User: Which surface of limonene-1,2-epoxide hydrolase domain-containing protein, from Pseudomonadota, does this nanobody series cover?

Target: MVASTLSAEQKKDVFREMTQAWEAKDWQKCASLFAPDGVLHSVMLDPCVGRQAFLERIEKAAKPNKHVKLHIQRMGTADEALIVERIDEIIIDGVGRSVPTVGILEFDGALISLWREYYDRPTLLKALGLSADPHA

Starting nanobody: QVQLVESGGGMVQPGGSLRLSCAASGFTFSKNDLSWVRRAPGKGPEWVSDISGDGSSTYYADSVKGRFTISRDNAKNTLYLQMNSLKPEDTALYYCVKPGYSYRKKYRSWGQGTQVTVSS

Here is the predicted structure of the unmutated complex.
């Protein structure tokens, strides 16, 4: 018997915990929510494979003058995956810009095994204050 | 083809030490997280440790923290696990594991494993 399938509400709680950690810039906590072989995949980019690669990615994106708030609009499940609609607010030097985002999350036990992200890339780059895609 | 070949296992007494190696080929070694996973008799897999591609970030399961050290030599395409203060409960088949993602599906590449037996 497989003992570690999360309920829909537990999956939502894991993502809420991720948002709290991210907003607090607690990158170690963010990584701790990923399975060791977890994948972060913005669909227009190469996938980020592995919990340590995930940690490296988010630490490198951190800037002292940048703050991020992940405003969950709604969450639901489909075929055991969690679906999260968000408006991400990226605040640079006190000026915020919004990025509509949908995430699809899969779980291995209590840990995130896949986090696939759908958003408009030019909108995100503008919100980050970037003129060129660092991942292109 | 991804290949992972573990070595360095053996029989040791409690309190002893072993160093496991994993020779890797078929992928860009320095760009990939790698993990040690162990499987004790009659139990499911337990993730022991993982390390980032450049070696700068590591993680350890609570059961091994302070006793085991993961490392890698990117010039030799080799992953290591230094195991100190070994206990009978560390007895397991130890695997080197590379995570992967293709066609929107996670997969894992495993070696054959190397046996570690800790007994008096």
């Amino acid at each position: 018997m497989v003992a570690s399938t999360l309920s829909a509400e537990q999956k939502k709680d894991v993502f809420r915990e991720m948002t709290q950690a991210w907003e607090a810039k607690d990158w170690q906590k963010c990584a701790s929510l990923f399975a060791p072989d977890g994948v972060l995949h913005s669909v227009m980019l190469d996938p980020c494979v592995g919990r340590q690669a995930f940690l490296e990615r988010i630490e490198k994106a951190a800037k002292p003058n940048k703050h991020v708030k992940l405003h969950i609009q709604r969450m639901g499940t489909a075929d055991e995956a969690l679906i999260v609609e968000r408006i991400d607010e990226i605040i640079i030097d006190g000026v915020g810009r919004s990025v509509p985002t949908v995430g699809i999350l899969e779980f291995d036990g209590a840990l995130i095994s896949l986090w696939r992200e759908y958003y408009d890339r030019p909108t995100l780059l503008k919100a980050l204050g970037l003129s060129a895609d660092p991942h292109a | 083809q991804v290949q992972l070949v573990e070595s360095g296992g053996g029989m040791v007494q409690p309190g002893g030490s072993l160093r496991l190696s994993c020779a890797a080929s078929g992928f860009t070694f320095s760009k990939n997280d790698l993990s040690w996973v162990r499987r004790a008799p009659g139990k499911g897999p337990e993730w022991v440790s993982d390390i980032s591609g450049d070696g700068s970030s590591t993680y350890y399961a609570d059961s091994v923290k302070g006793r085991f050290t993961i490392s890698r030599d990117n010039a030799k395409n080799t992953l290591y696990l230094q195991m100190n203060s070994l206990k009978p409960e560390d007895t397991a088949l130890y695997y080197c594991v590379k995570p992967g993602y293709s066609y929107r599906k996670k997969y894992r590449s495993w070696g054959q494993g190397t046996q570690v037996t800790v007994s008096s």

Model: The modelled site spans part of a helix, neighbouring strands and nearby loops. All structures and binding effects described here come from computational prediction, not from measurements at the bench. Residues are numbered sequentially along each chain, without an antibody numbering scheme. Each variant is compared with the template, meaning the best design so far.

User: What happens with P99R and Y101T in CDR3?

Model: This variant ranks worse. It trades a rigid proline for a long, charged arginine, and an aromatic ring for a small polar group. Neither it nor the starting design is placed reliably on the target, so contacts cannot explain the result.

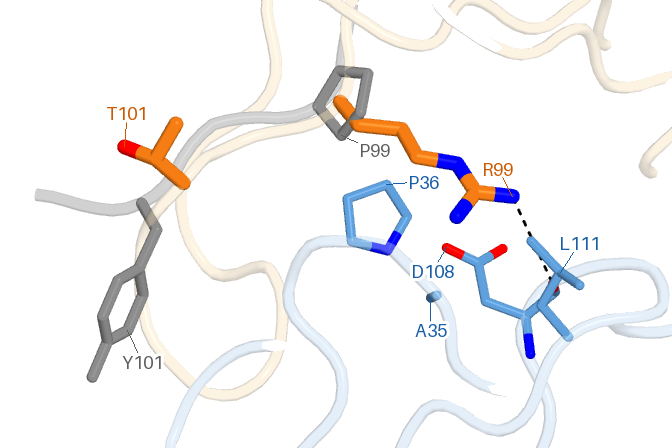
P99R and Y101T near target A35, P36, D108 and L111, with the old binder laid onto the new pose, old side chains gray, new ones orange and target residues blue. Dashes in these pictures mark polar contacts in a single prediction; the text follows the consensus of the predictions, so the two can differ.

User: What about D33L with S35T in CDR1?

Model: The pair also ranks worse. Leucine removes a negative charge and threonine adds a methyl group, but the pose stays uncertain and their effects cannot be separated.

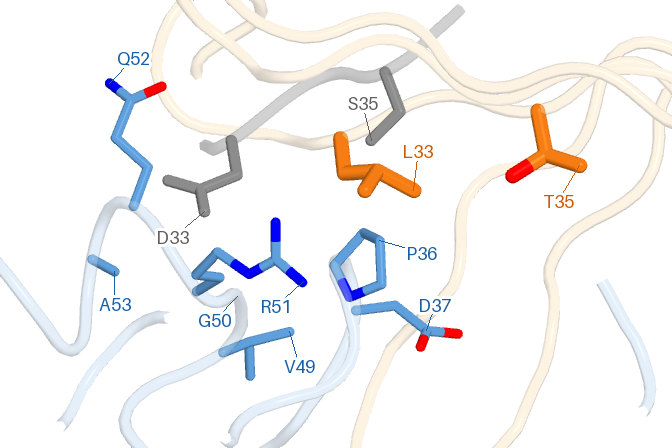
D33L and S35T with target P36, D37 and V49 through A53.

User: And Y101L alone?

Model: It ranks worse, leaving the starting design as the template. Leucine is hydrophobic but lacks tyrosine's ring and hydroxyl. Either might matter, though there is no trustworthy pose to show how.

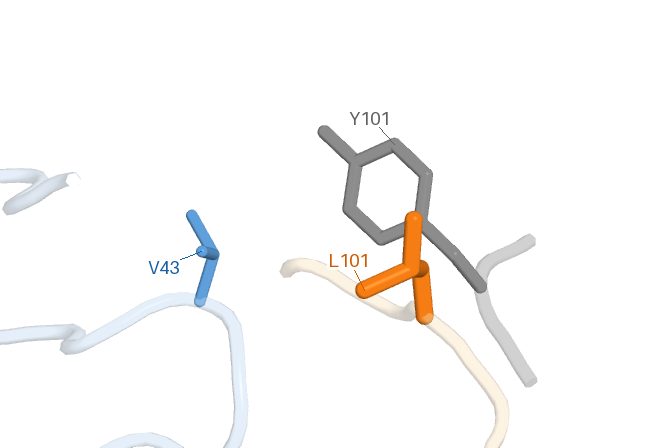
Y101L near target V43, with the old binder laid onto the new pose.

User: What does S52G in CDR2 do?

Model: It ranks far better and becomes the template. The nanobody now has a well-defined placement, with G52 just grazing Q52 and E56 on the target's helix. Glycine has no side chain to offer, so the benefit probably comes from making room or freeing the backbone to settle against the helix.

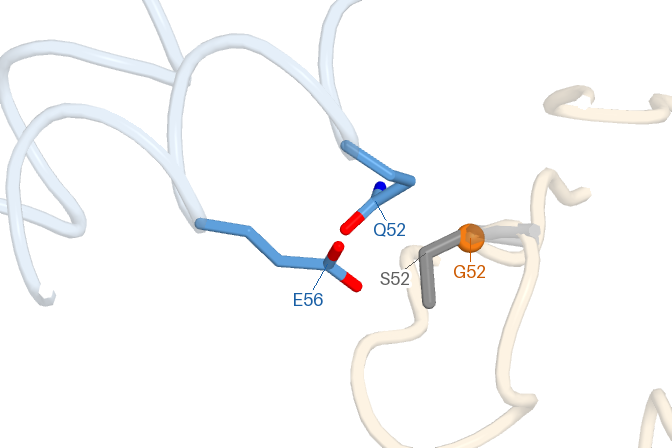
S52G beside target Q52 and E56.

User: How does K106R in CDR3 fare?

Model: This swap ranks better and is carried forward. Lysine lies against target D37, V39 and S113, forming a salt bridge with D37. Arginine keeps all that and adds a bridge to target D108, plausibly because its broad charged tip can reach both acids.

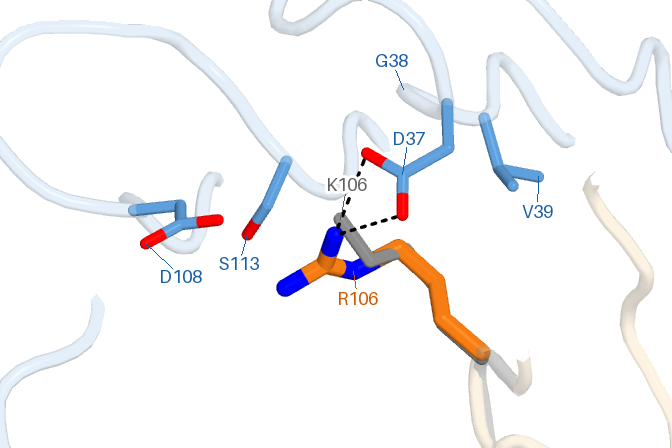
K106R among target D37, G38, V39, D108 and S113.

User: What if Y59W and Y101V come together?

Model: The variant ranks far worse. In the template, Y59 of CDR2 rests on target R51, while the binder's Y101 nestles among target V39, H41, P47 and L114. After the swaps, no reliable pose remains. Valine may be too short to cover that largely hydrophobic patch, but the bulkier tryptophan could also be responsible.

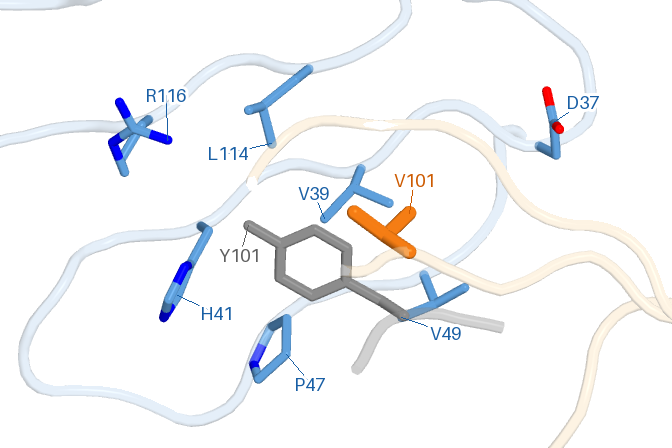
Y101V, laid onto the earlier design's pose, with target residues including V39, H41, P47 and L114.

User: How about R108P in CDR3?

Model: Proline ranks worse. The binder's R108 forms salt bridges with target D37 and D108, whereas proline only brushes D37. The binder's R106 also shifts its packing, leaving target V39 and touching target D108. Losing a positive charge beside these acids is a likely cause, perhaps along with a stiffer backbone.

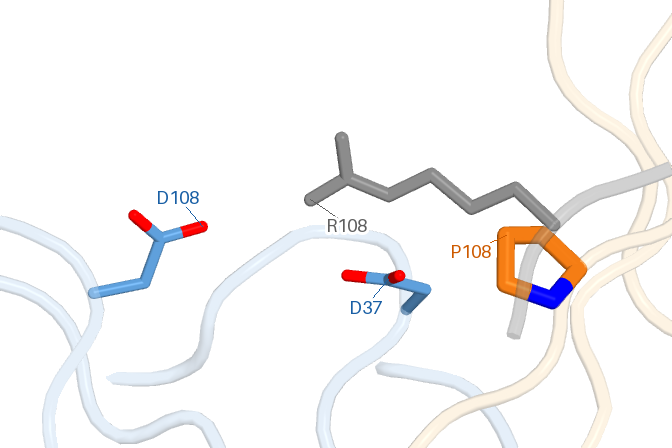
R108P beside target D37 and D108.

User: What comes of S35R?

Model: It ranks far worse. The binder's S35 makes no consistent contact with the target, yet arginine there leaves the whole placement uncertain. A long, charged side chain may simply not fit, or may disturb its neighbours in the nanobody.

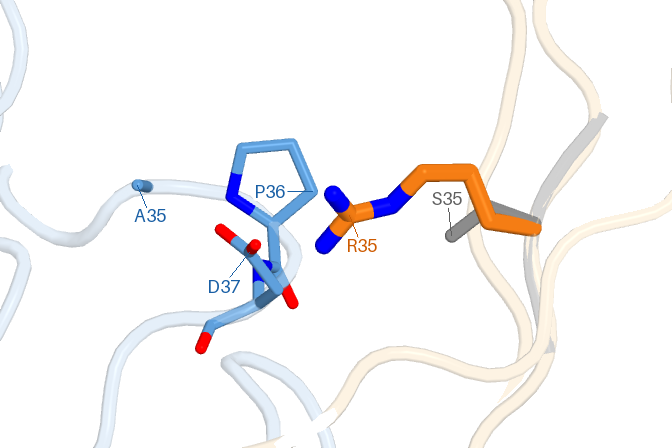
S35R, laid onto the earlier design's pose, near target A35, P36 and D37.

User: And G52S?

Model: Restoring serine ranks far worse, so glycine stays. Where glycine hardly meets target Q52, serine presses against it and hydrogen-bonds to target E56. The binder's S57 also gains packing against Q52, but its D50 loses a hydrogen bond to that same target residue. Serine seems to disturb the fit along the helix in a way that added contacts do not repay.

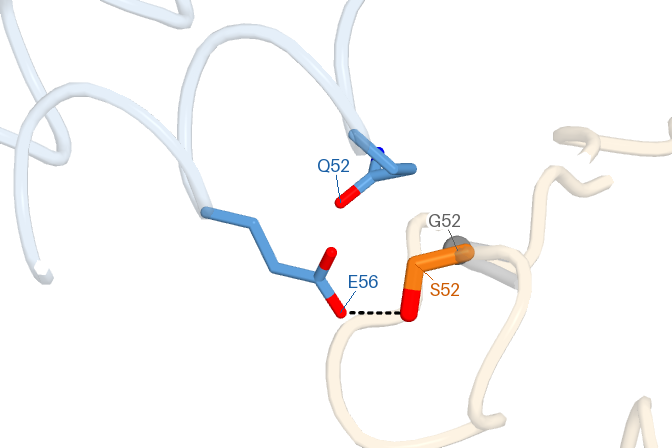
G52S with target Q52 and E56.

User: What do Y103N and R104Y do in CDR3?

Model: Together they rank better, and both enter the template. Binder position 103 has no lasting target contact before or after. At 104, arginine sits near the like charge of target R116, while tyrosine leans on target H41. Elsewhere, the binder's Y101 gains a hydrogen bond to H41, and its R106 gains one to the backbone of target S113 while losing packing on target D37. Relief of charge repulsion is a reasonable explanation, but neither swap is tested alone.

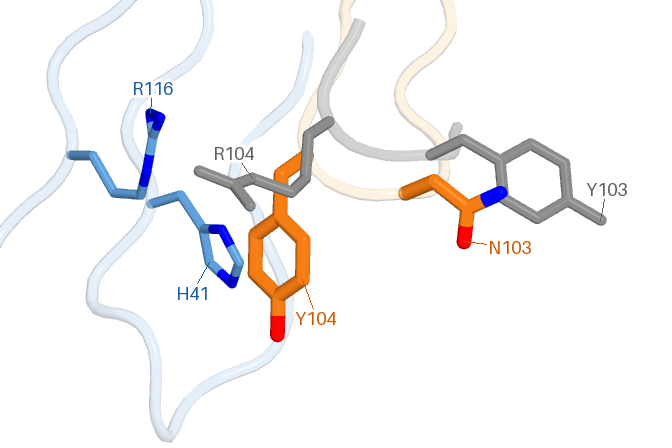
Y103N and R104Y with target H41 and R116.

User: What is the effect of T58K in CDR2?

Model: The ranking is about the same, and the template keeps threonine. Both side chains merely skim target Q52, which suggests that the added length and charge have little to act on.

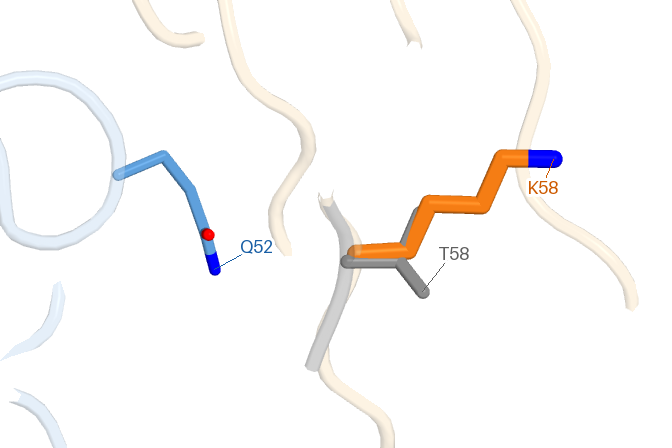
T58K near target Q52.

User: How does R106S compare?

Model: It ranks worse. Arginine forms a salt bridge with target D37, lies along target V39 and S113, and hydrogen-bonds to S113, including its backbone. Serine retains only a faint touch on V39. Taken with the lysine comparison, this suggests that the position favors reach and positive charge, ideally with arginine's extra hydrogen-bond donors.

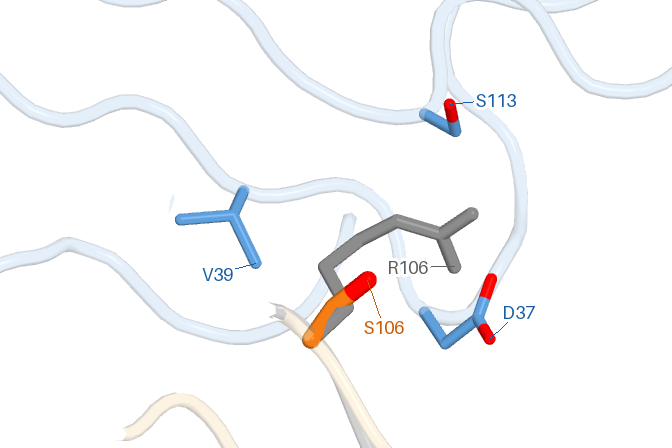
R106S with target D37, V39 and S113.

User: What about D33T?

Model: This variant ranks far worse. The binder's D33 sits against target G50 and Q52 and hydrogen-bonds to the backbone of target R51, Q52 and A53. Backbone NH groups are exposed at the start of a helix, making a carboxylate a natural cap. Threonine still touches G50 but bonds to the backbone of target V49 instead. Loss of the cap probably outweighs the new packing of binder S57 against target Q52 and E56.

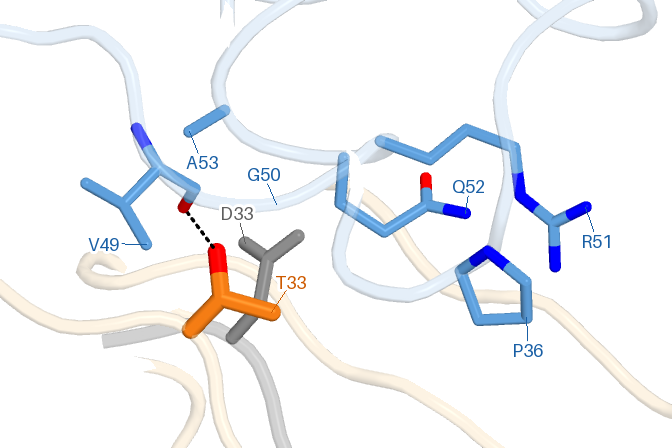
D33T with target P36 and V49 through A53.

User: Where does Y59Q land?

Model: It ranks roughly level with the template, so tyrosine stays. Glutamine preserves the packing against target R51 and adds a hydrogen bond to it, while the binder's framework W47 trades contact with target D37 for R51. An aromatic ring therefore appears optional at 59.

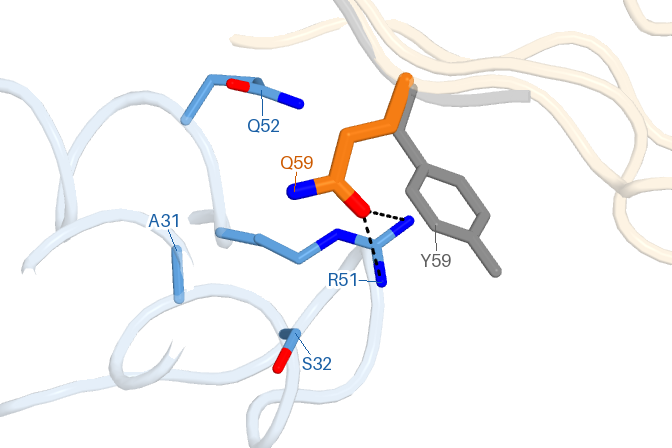
Y59Q near target A31, S32, R51 and Q52.

User: And Y59W combined with R108K?

Model: The combination ranks worse. Tryptophan keeps tyrosine's contact with target R51 and extends to target A31 and S32. Lysine lies against target D37 and keeps that salt bridge, but loses the one to target D108. The binder's W47 also loses its packing on D37. The shorter lysine or the larger ring could be the cause, as neither is isolated.

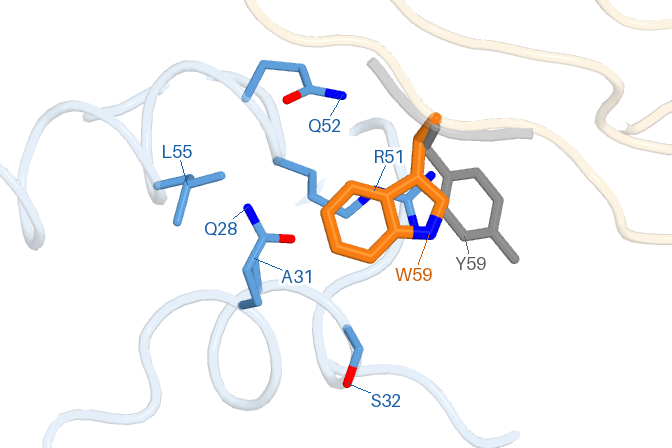
Y59W among target Q28, A31, S32, R51, Q52 and L55.

User: Which design ranks best overall?

Model: The template carrying S52G, Y103N, R104Y and K106R, which ranks far better than the start and has a confidently predicted interface.

Its sequence: QVQLVESGGGMVQPGGSLRLSCAASGFTFSKNDLSWVRRAPGKGPEWVSDIGGDGSSTYYADSVKGRFTISRDNAKNTLYLQMNSLKPEDTALYYCVKPGYSNYKRYRSWGQGTQVTVSS

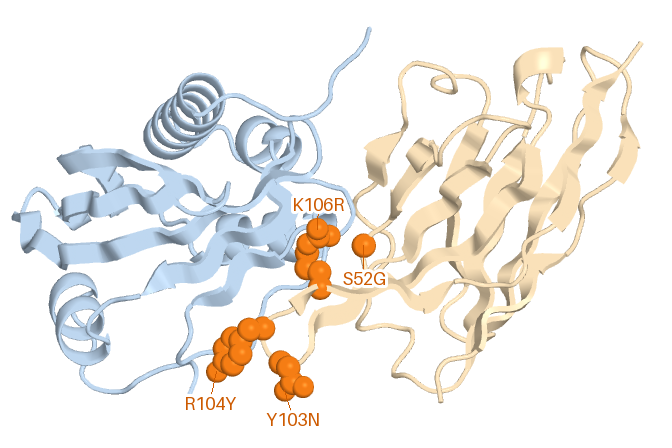
The whole final complex, with the target pale blue, the binder pale orange and side chains that differ from the start as orange spheres.

User: What does this target want from a binder?

Model: At the target's helix, the predictions favor aspartate at binder position 33 to cap the backbone and glycine at 52 to leave room. The binder's D50 supports them by pairing with target R51 and hydrogen-bonding to target Q52, while its W47 covers target P36 and D37, though neither binder position is varied.

In CDR3, they favor tyrosine at 101 over target V39, H41, P47 and L114, and arginines at 106 and 108 facing the acidic patch of target D37 and D108. The binder's Y104 against target H41 is favored too, on evidence shared with N103. Binder position 58 tolerates lysine, and 59 tolerates glutamine.

The predictions argue against a bulky charge at binder position 35, even a small serine at 52, threonine in place of the cap at 33, and removing the positive charge at 106 or 108. More tentatively, they discourage smaller side chains at 101, tryptophan at 59 and a positive charge beside target R116.